# Fitting a minibinder to a thioredoxin-like protein

This site asks one small binder to satisfy two kinds of chemistry. Oily helical side chains, which favor being covered, lie beside loops and strands whose amides, charges and backbone groups need polar partners if they are to give up water. The target is a thioredoxin-like fold domain-containing protein from Pseudomonadota, and the binder is a helical chain of 63 residues.

Target sequence: MMRFFLQRFLLVALLMASCAHASKINPALNFQFDGANAKEKNAVILILYTASYCHYCVRVKAEVFNHIADDPKYRNHIILREVIIDSENTLREFGGSIVDHPDFAKKRGVLIVPTLEIVNPNGHELAEPLVGAGISDFYGFYVEQRITDAVNQLNLEKNPS

Starting binder: DYSFLNRMTYEEARELYIKLFREMKKKGSSEPERWALLQAFYSLALKKGKDKEAPELHKELEQ

Predicted complex (target, then binder):
Amino acid sequence: MMRFFLQRFLLVALLMASCAHASKINPALNFQFDGANAKEKNAVILILYTASYCHYCVRVKAEVFNHIADDPKYRNHIILREVIIDSENTLREFGGSIVDHPDFAKKRGVLIVPTLEIVNPNGHELAEPLVGAGISDFYGFYVEQRITDAVNQLNLEKNPS
Amino acid sequence: DYSFLNRMTYEEARELYIKLFREMKKKGSSEPERWALLQAFYSLALKKGKDKEAPELHKELEQ
């Protein structure tokens, strides 16, 4: 029983790891936990909204967000999460409710993918959302601009005087 | 397929998660691969009212 059970769980973990291996962006599970960690690290939370049918999402994850996830310049200043708007997976949102990914995106007013939203530990926007991606070779530049704006805004919120 | 997780106690699933996590980390898994393991465990943790404990356990294991 223990051996059979371990084998099944290991197989499931390997399959999920294989799917996640194509992306360096962790799917959102608990934004209250992420908020607590963001507060501790003095970090912003990057929420990338995607969908399984979205070819531009695959491209921007590979070309931009995977690089940001690995970059030491950003690693200590951001928490990067994916919300997959056609996934039945659930998350605990910033207010403590359990919702699925589509309902979370809908409540945040996000209907277009990819969309990047950058928020403080309580889920409040720190910069203008970056909506869409298929229109510019400069997408990565706009992402970095939004991160800079959000980090500066977070610092202002912590030191208002 | 997570159906086998529904038949485990939380403590049994927690102990299995810890063992698998440590083995993956020792073998040089990436952080996203270990997050995927948390995602699988988190589904059971949520059903058992342990959804706050599971991410904290993950954080401890990553240290």

Every structure here is a computer model, and every effect on binding is predicted from those models rather than measured.

At the outset, the binder's first two helices lie against a hydrophobic stretch that includes target L6, F9 and L10. Its third helix follows the loop around target P27 and L29, and its fourth reaches target F33 and R92. Each design adds substitutions to the parent, meaning the best binder so far, and is compared with it.

## 1. L16A and P55E

Introducing L16A and P55E into the binder greatly raises its predicted affinity. Binder position 16, in helix 2, gives up packing against target L6 and F9, while position 55, in helix 4, still touches target F33. The pose shifts, adding contacts from binder Y42 to target N30 and from binder L46 to target L91, though a few others disappear. Removing a proline may steady helix 4, but neither substitution can be credited alone. This design becomes the parent.

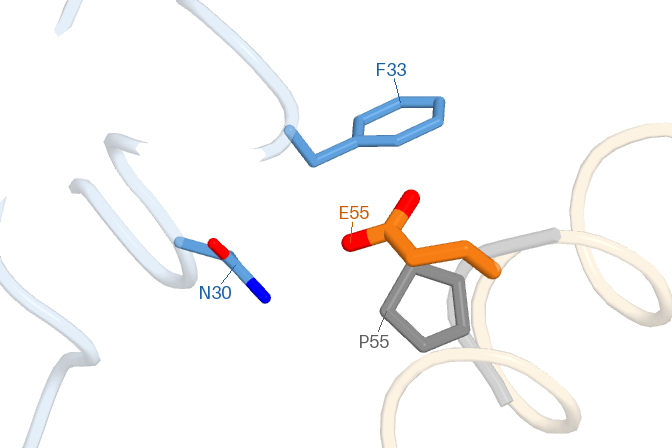
P55E beside target N30 and F33, with the old side chain gray, the new one orange and target residues blue. The close-ups each come from a single predicted structure, whose polar contacts are dashed; a bond that most other predictions lack is treated as absent in the text.

## 2. D51T and E55L

Given D51T and E55L, predicted binding drops sharply, and the model cannot place the binder reliably. In the parent, binder D51 forms a salt bridge with target R92 and a hydrogen bond to target N30, while binder E55 rests on target F33. Uncharged threonine cannot keep the salt bridge, a plausible cost, although the leucine may share the blame.

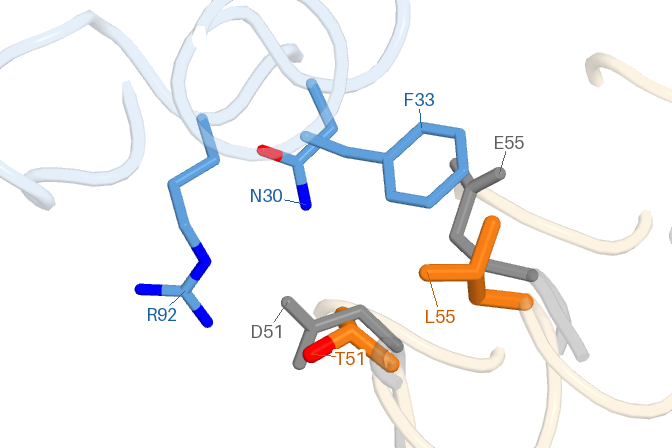
D51T and E55L overlaid on the parent's pose, near target N30, F33 and R92.

## 3. Y42A

Should the binder carry Y42A, its affinity is expected to fall steeply. No dependable pose emerges. Binder Y42, on helix 3, packs against target L29 and N30 and hydrogen-bonds to N30. Alanine has neither the ring nor the hydroxyl, so it probably forfeits both roles.

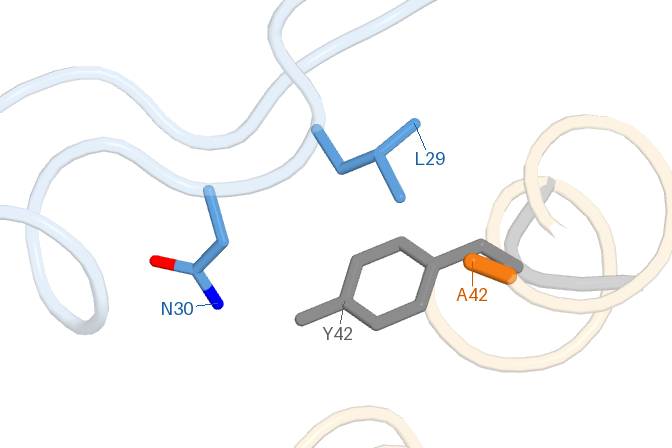
Y42A overlaid on the parent's pose, beside target L29 and N30.

## 4. E31T and E55K

Introducing E31T and E55K greatly lowers predicted affinity and leaves the pose uncertain. The parent's E31, in helix 3, hydrogen-bonds to target N26, which the shorter threonine may not reach. Lysine reverses the binder's charge next to target F33. Either change could be responsible.

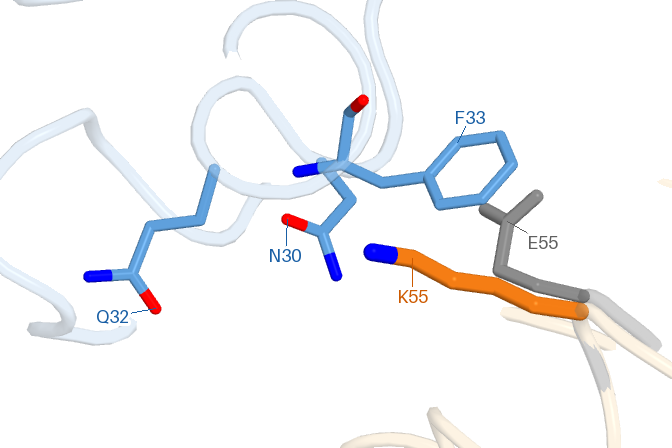
E55K overlaid on the parent's pose, near target N30, Q32 and F33.

## 5. E55D

Given E55D, computed binding stays about level. Aspartate keeps the negative charge and still packs against target F33, so the extra length of glutamate seems unimportant. The parent retains E55.

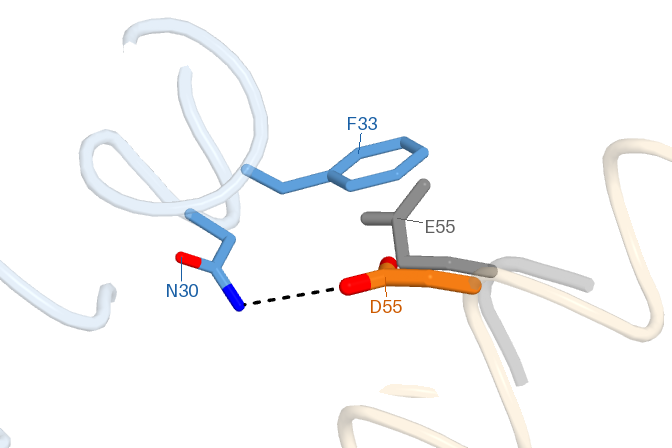
E55D beside target N30 and F33.

## 6. Y2L

Should the binder carry Y2L, its affinity is predicted to fall. Neither side chain holds a steady target contact from this N-terminal loop, yet the pose moves. Binder K59 gains polar contacts with target N37 and E40, while binder Y42 loses packing on target N30 and binder L46 loses it on target L91 and R92. That trade may explain the decline, though its cause is unclear.

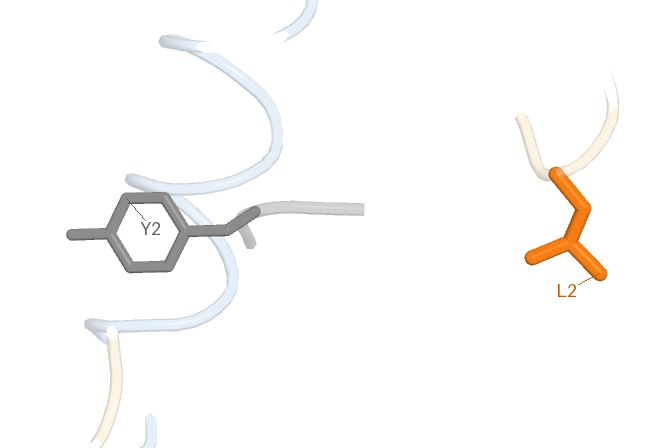
Y2L with the old binder laid onto the new pose and no target residue near enough to draw.

## 7. Q39A

Introducing Q39A raises predicted affinity. The glutamine on binder helix 3 touches target P27, L29 and N89, whereas alanine touches only P27. However, binder W35 now packs on target P27, and binder S43 gains packing on target N89 and a backbone hydrogen bond to target T90. A smaller side chain probably lets the helix settle closer, outweighing the lost contacts of binder D51 with target N30 and binder E55 with target F33. This design becomes the parent.

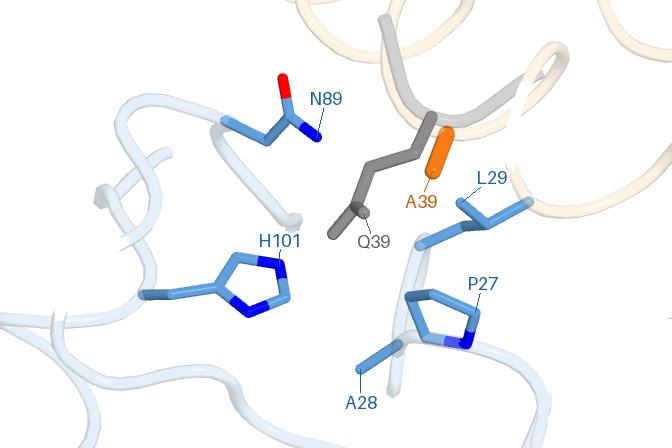
Q39A among target P27, A28, L29, N89 and H101.

## 8. E33K and K47L

Given E33K and K47L, both in helix 3, modelled binding drops steeply and no convincing complex forms. The parent's K47 packs against target T90, while its E33 has no stable partner on the target. Branched leucine may fit poorly against the threonine, or the charge reversal may disturb the binder. The pair does not separate these possibilities.

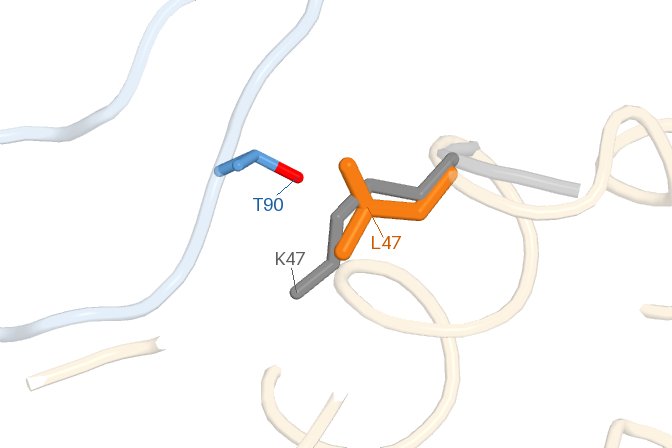
K47L overlaid on the parent's pose, beside target T90.

## 9. F21A

Should the binder carry F21A, its computed affinity falls. This helix 2 position makes no lasting target contact with either side chain. Binder A39 loses target P27, while binder M24 and E55 pick up target L14 and F33, respectively. The contacts offer no clear explanation, but the ring may support the binder's own fold.

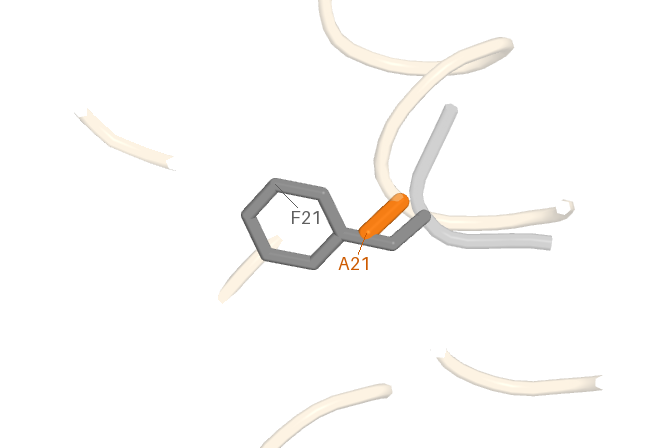
F21A, with no target residue near enough to draw.

## 10. L38K and Y42F

Introducing L38K and Y42F sharply lowers predicted affinity, with no trustworthy pose. In the parent, both residues cover target L29. Lysine brings a charge to that oily contact, and phenylalanine lacks the hydroxyl for a hydrogen bond to target N30. Both are plausible costs, but their shares are unknown.

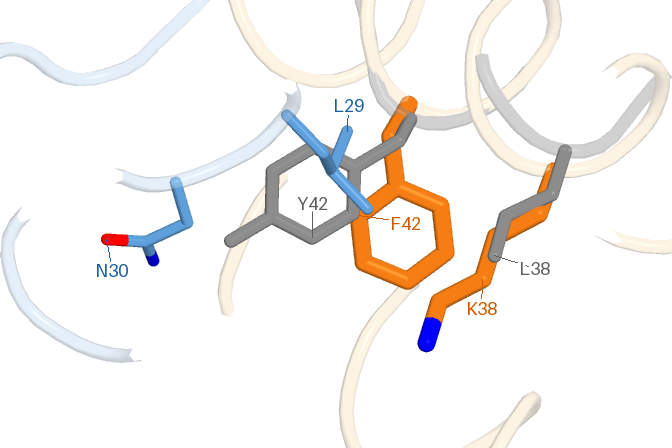
L38K and Y42F beside target L29 and N30.

## 11. E56R

Given E56R, predicted binding stays roughly level. Neither side chain engages the target steadily from helix 4, which may be why reversing the charge is tolerated. A new contact between binder M24 and target L14 brings no clear benefit, and the parent is unchanged.

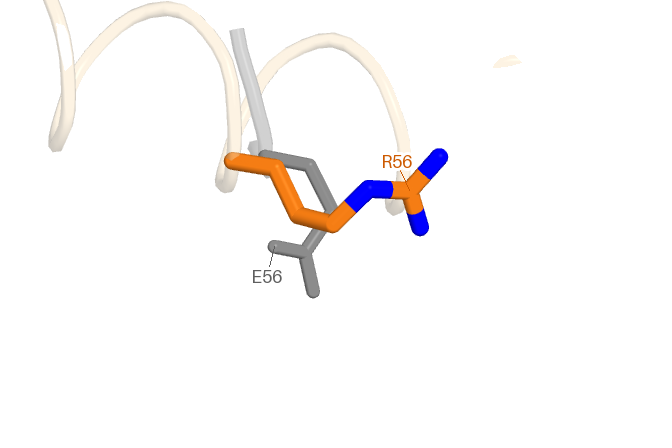
E56R, with no target residue close enough to show.

## 12. W35K

Should the binder carry W35K, its affinity is expected to fall greatly, and its placement becomes doubtful. Binder W35, on helix 3, packs against target N26, P27, L29 and R81 and hydrogen-bonds to the backbone of P27. Flexible lysine lacks that broad, flat surface and would put a positive charge near the target's arginine.

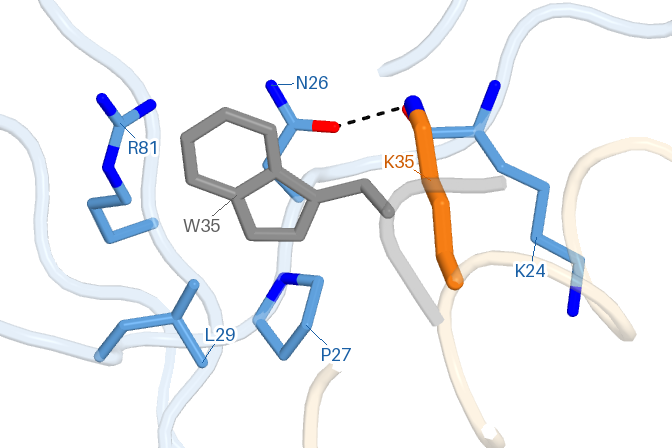
W35K among target K24, N26, P27, L29 and R81.

## 13. W35Y and Y42W

Introducing W35Y and Y42W greatly lowers computed affinity and yields no reliable pose. Both binder positions stay aromatic, but ring sizes and hydrogen-bond donors change against target P27, L29 and N30. Aromatic character alone appears insufficient for at least one of them.

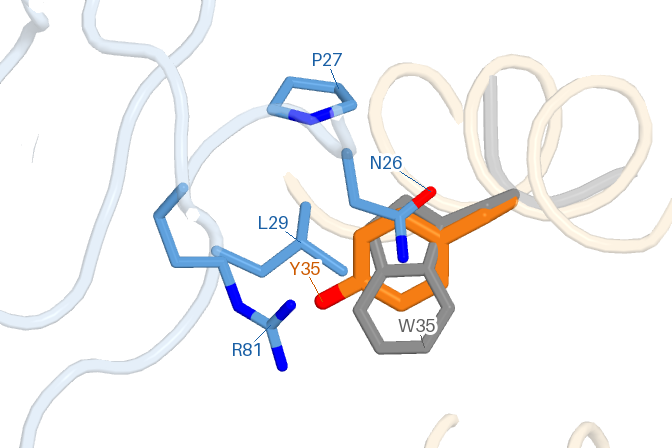
W35Y among target N26, P27, L29 and R81.

## 14. A16M

Given A16M, modelled binding is essentially level. Binder A16 only grazes target L10, and the longer methionine finds no steady contact. Extra hydrophobic bulk seems to offer little here, and alanine stays.

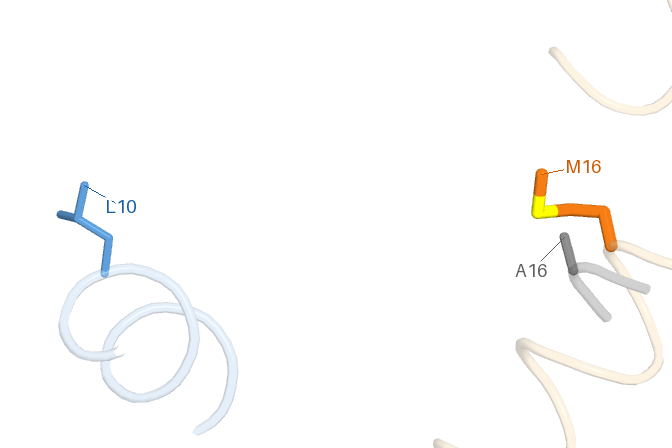
A16M near target L10.

## 15. L44N

Should the binder carry L44N, its affinity is predicted to rise. Neither leucine nor asparagine makes a steady target contact from this helix 3 position. The gains appear in helix 1, where binder N6 hydrogen-bonds to target N89 and binder R7 forms a salt bridge with target E88. The effect is probably indirect, perhaps through altered packing between the binder's helices. This design becomes the parent.

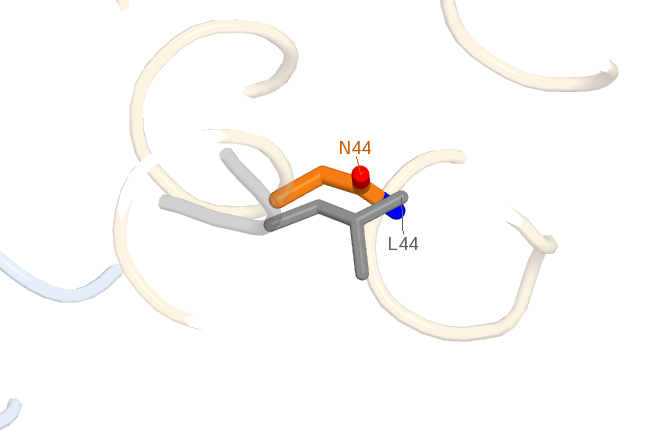
L44N, with no target residue near enough to draw.

## 16. F4R and R7N

Introducing F4R and R7N into helix 1 lowers predicted affinity. Binder F4 had packed on target F9 and binder R7 had paired with target E88, and neither replacement holds a contact. Binder S3 also loses its packing on target E88. Hydrophobic and ionic contacts vanish together, so the cost cannot be assigned to one.

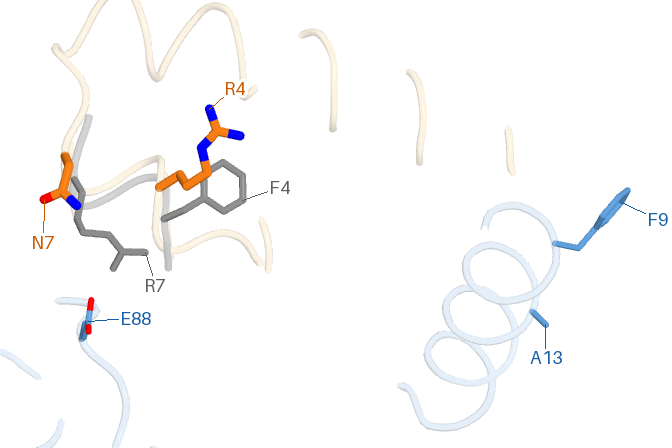
F4R and R7N near target F9, A13 and E88.

## 17. W35D

Given W35D, predicted binding drops sharply, without a credible pose. Aspartate could in principle pair with target R81, but it is too small to cover target P27 and L29 and cannot normally donate a hydrogen bond. Since either charge fares badly here, losing the indole ring is the likely common cause.

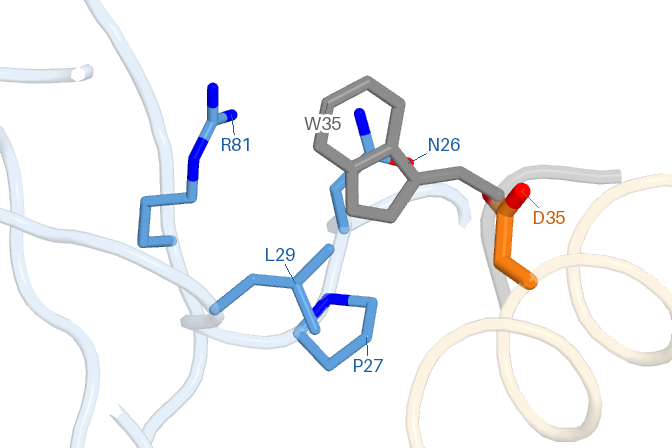
W35D among target N26, P27, L29 and R81.

## 18. Y2E

Should the binder carry Y2E, its affinity is expected to fall steeply. The tyrosine only brushes target A13 and A17, and glutamate makes no steady contact. The pose shifts, gaining contacts with target L29 and N30 but breaking those from binder S3, N6 and R7 to target E88 and N89. As with Y2L, the result suggests that tyrosine helps set the pose indirectly.

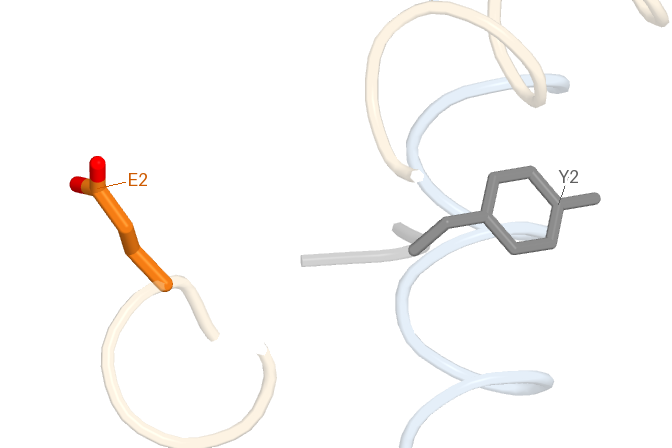
Y2E with the old binder laid onto the new pose and no target residue near enough to draw.

## What this target wants from a binder

The best binder is design 15, which carries L16A, Q39A, L44N and P55E. Its interface is modelled with confidence, and its predicted binding is far better than that of the starting binder.

Final binder: DYSFLNRMTYEEAREAYIKLFREMKKKGSSEPERWALLAAFYSNALKKGKDKEAEELHKELEQ

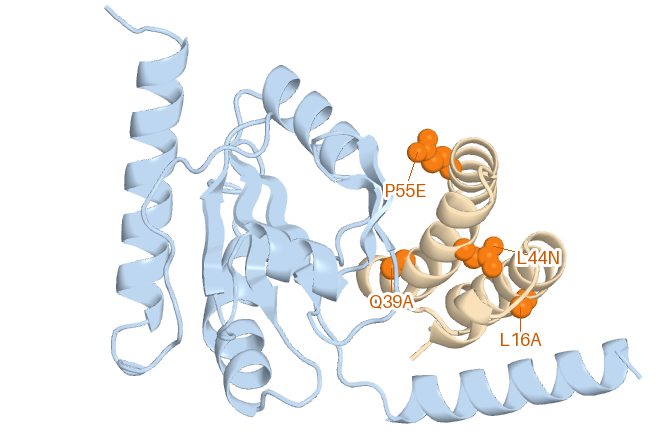
The final complex, with the target pale blue, the binder pale orange and side chains that differ from the start as orange spheres.

The predictions favor an interface centered on binder helix 3. They call for tryptophan at 35, covering target P27 and L29 and bonding to the loop backbone, and tyrosine at 42, against target L29 and N30. Between them, small alanine is preferred to glutamine at 39. Binder L38 and L46 add hydrophobic packing, and binder S43 and K47 meet target T90, though none is tested alone.

Around this center, the models support complementary charges, with binder D51 facing target R92 and binder R7 facing target E88, plus binder F4 against target F9. That evidence comes from paired substitutions and is less certain. Binder positions 16 and 56 tolerate the alternatives tried, and either acid serves at 55.

The predictions argue against putting a charge at binder position 35, stripping the ring from 42, or assuming that aromatics are interchangeable. They also caution against treating residues with little target contact as free to change: they favor keeping binder Y2 and F21, and asparagine over leucine at 44.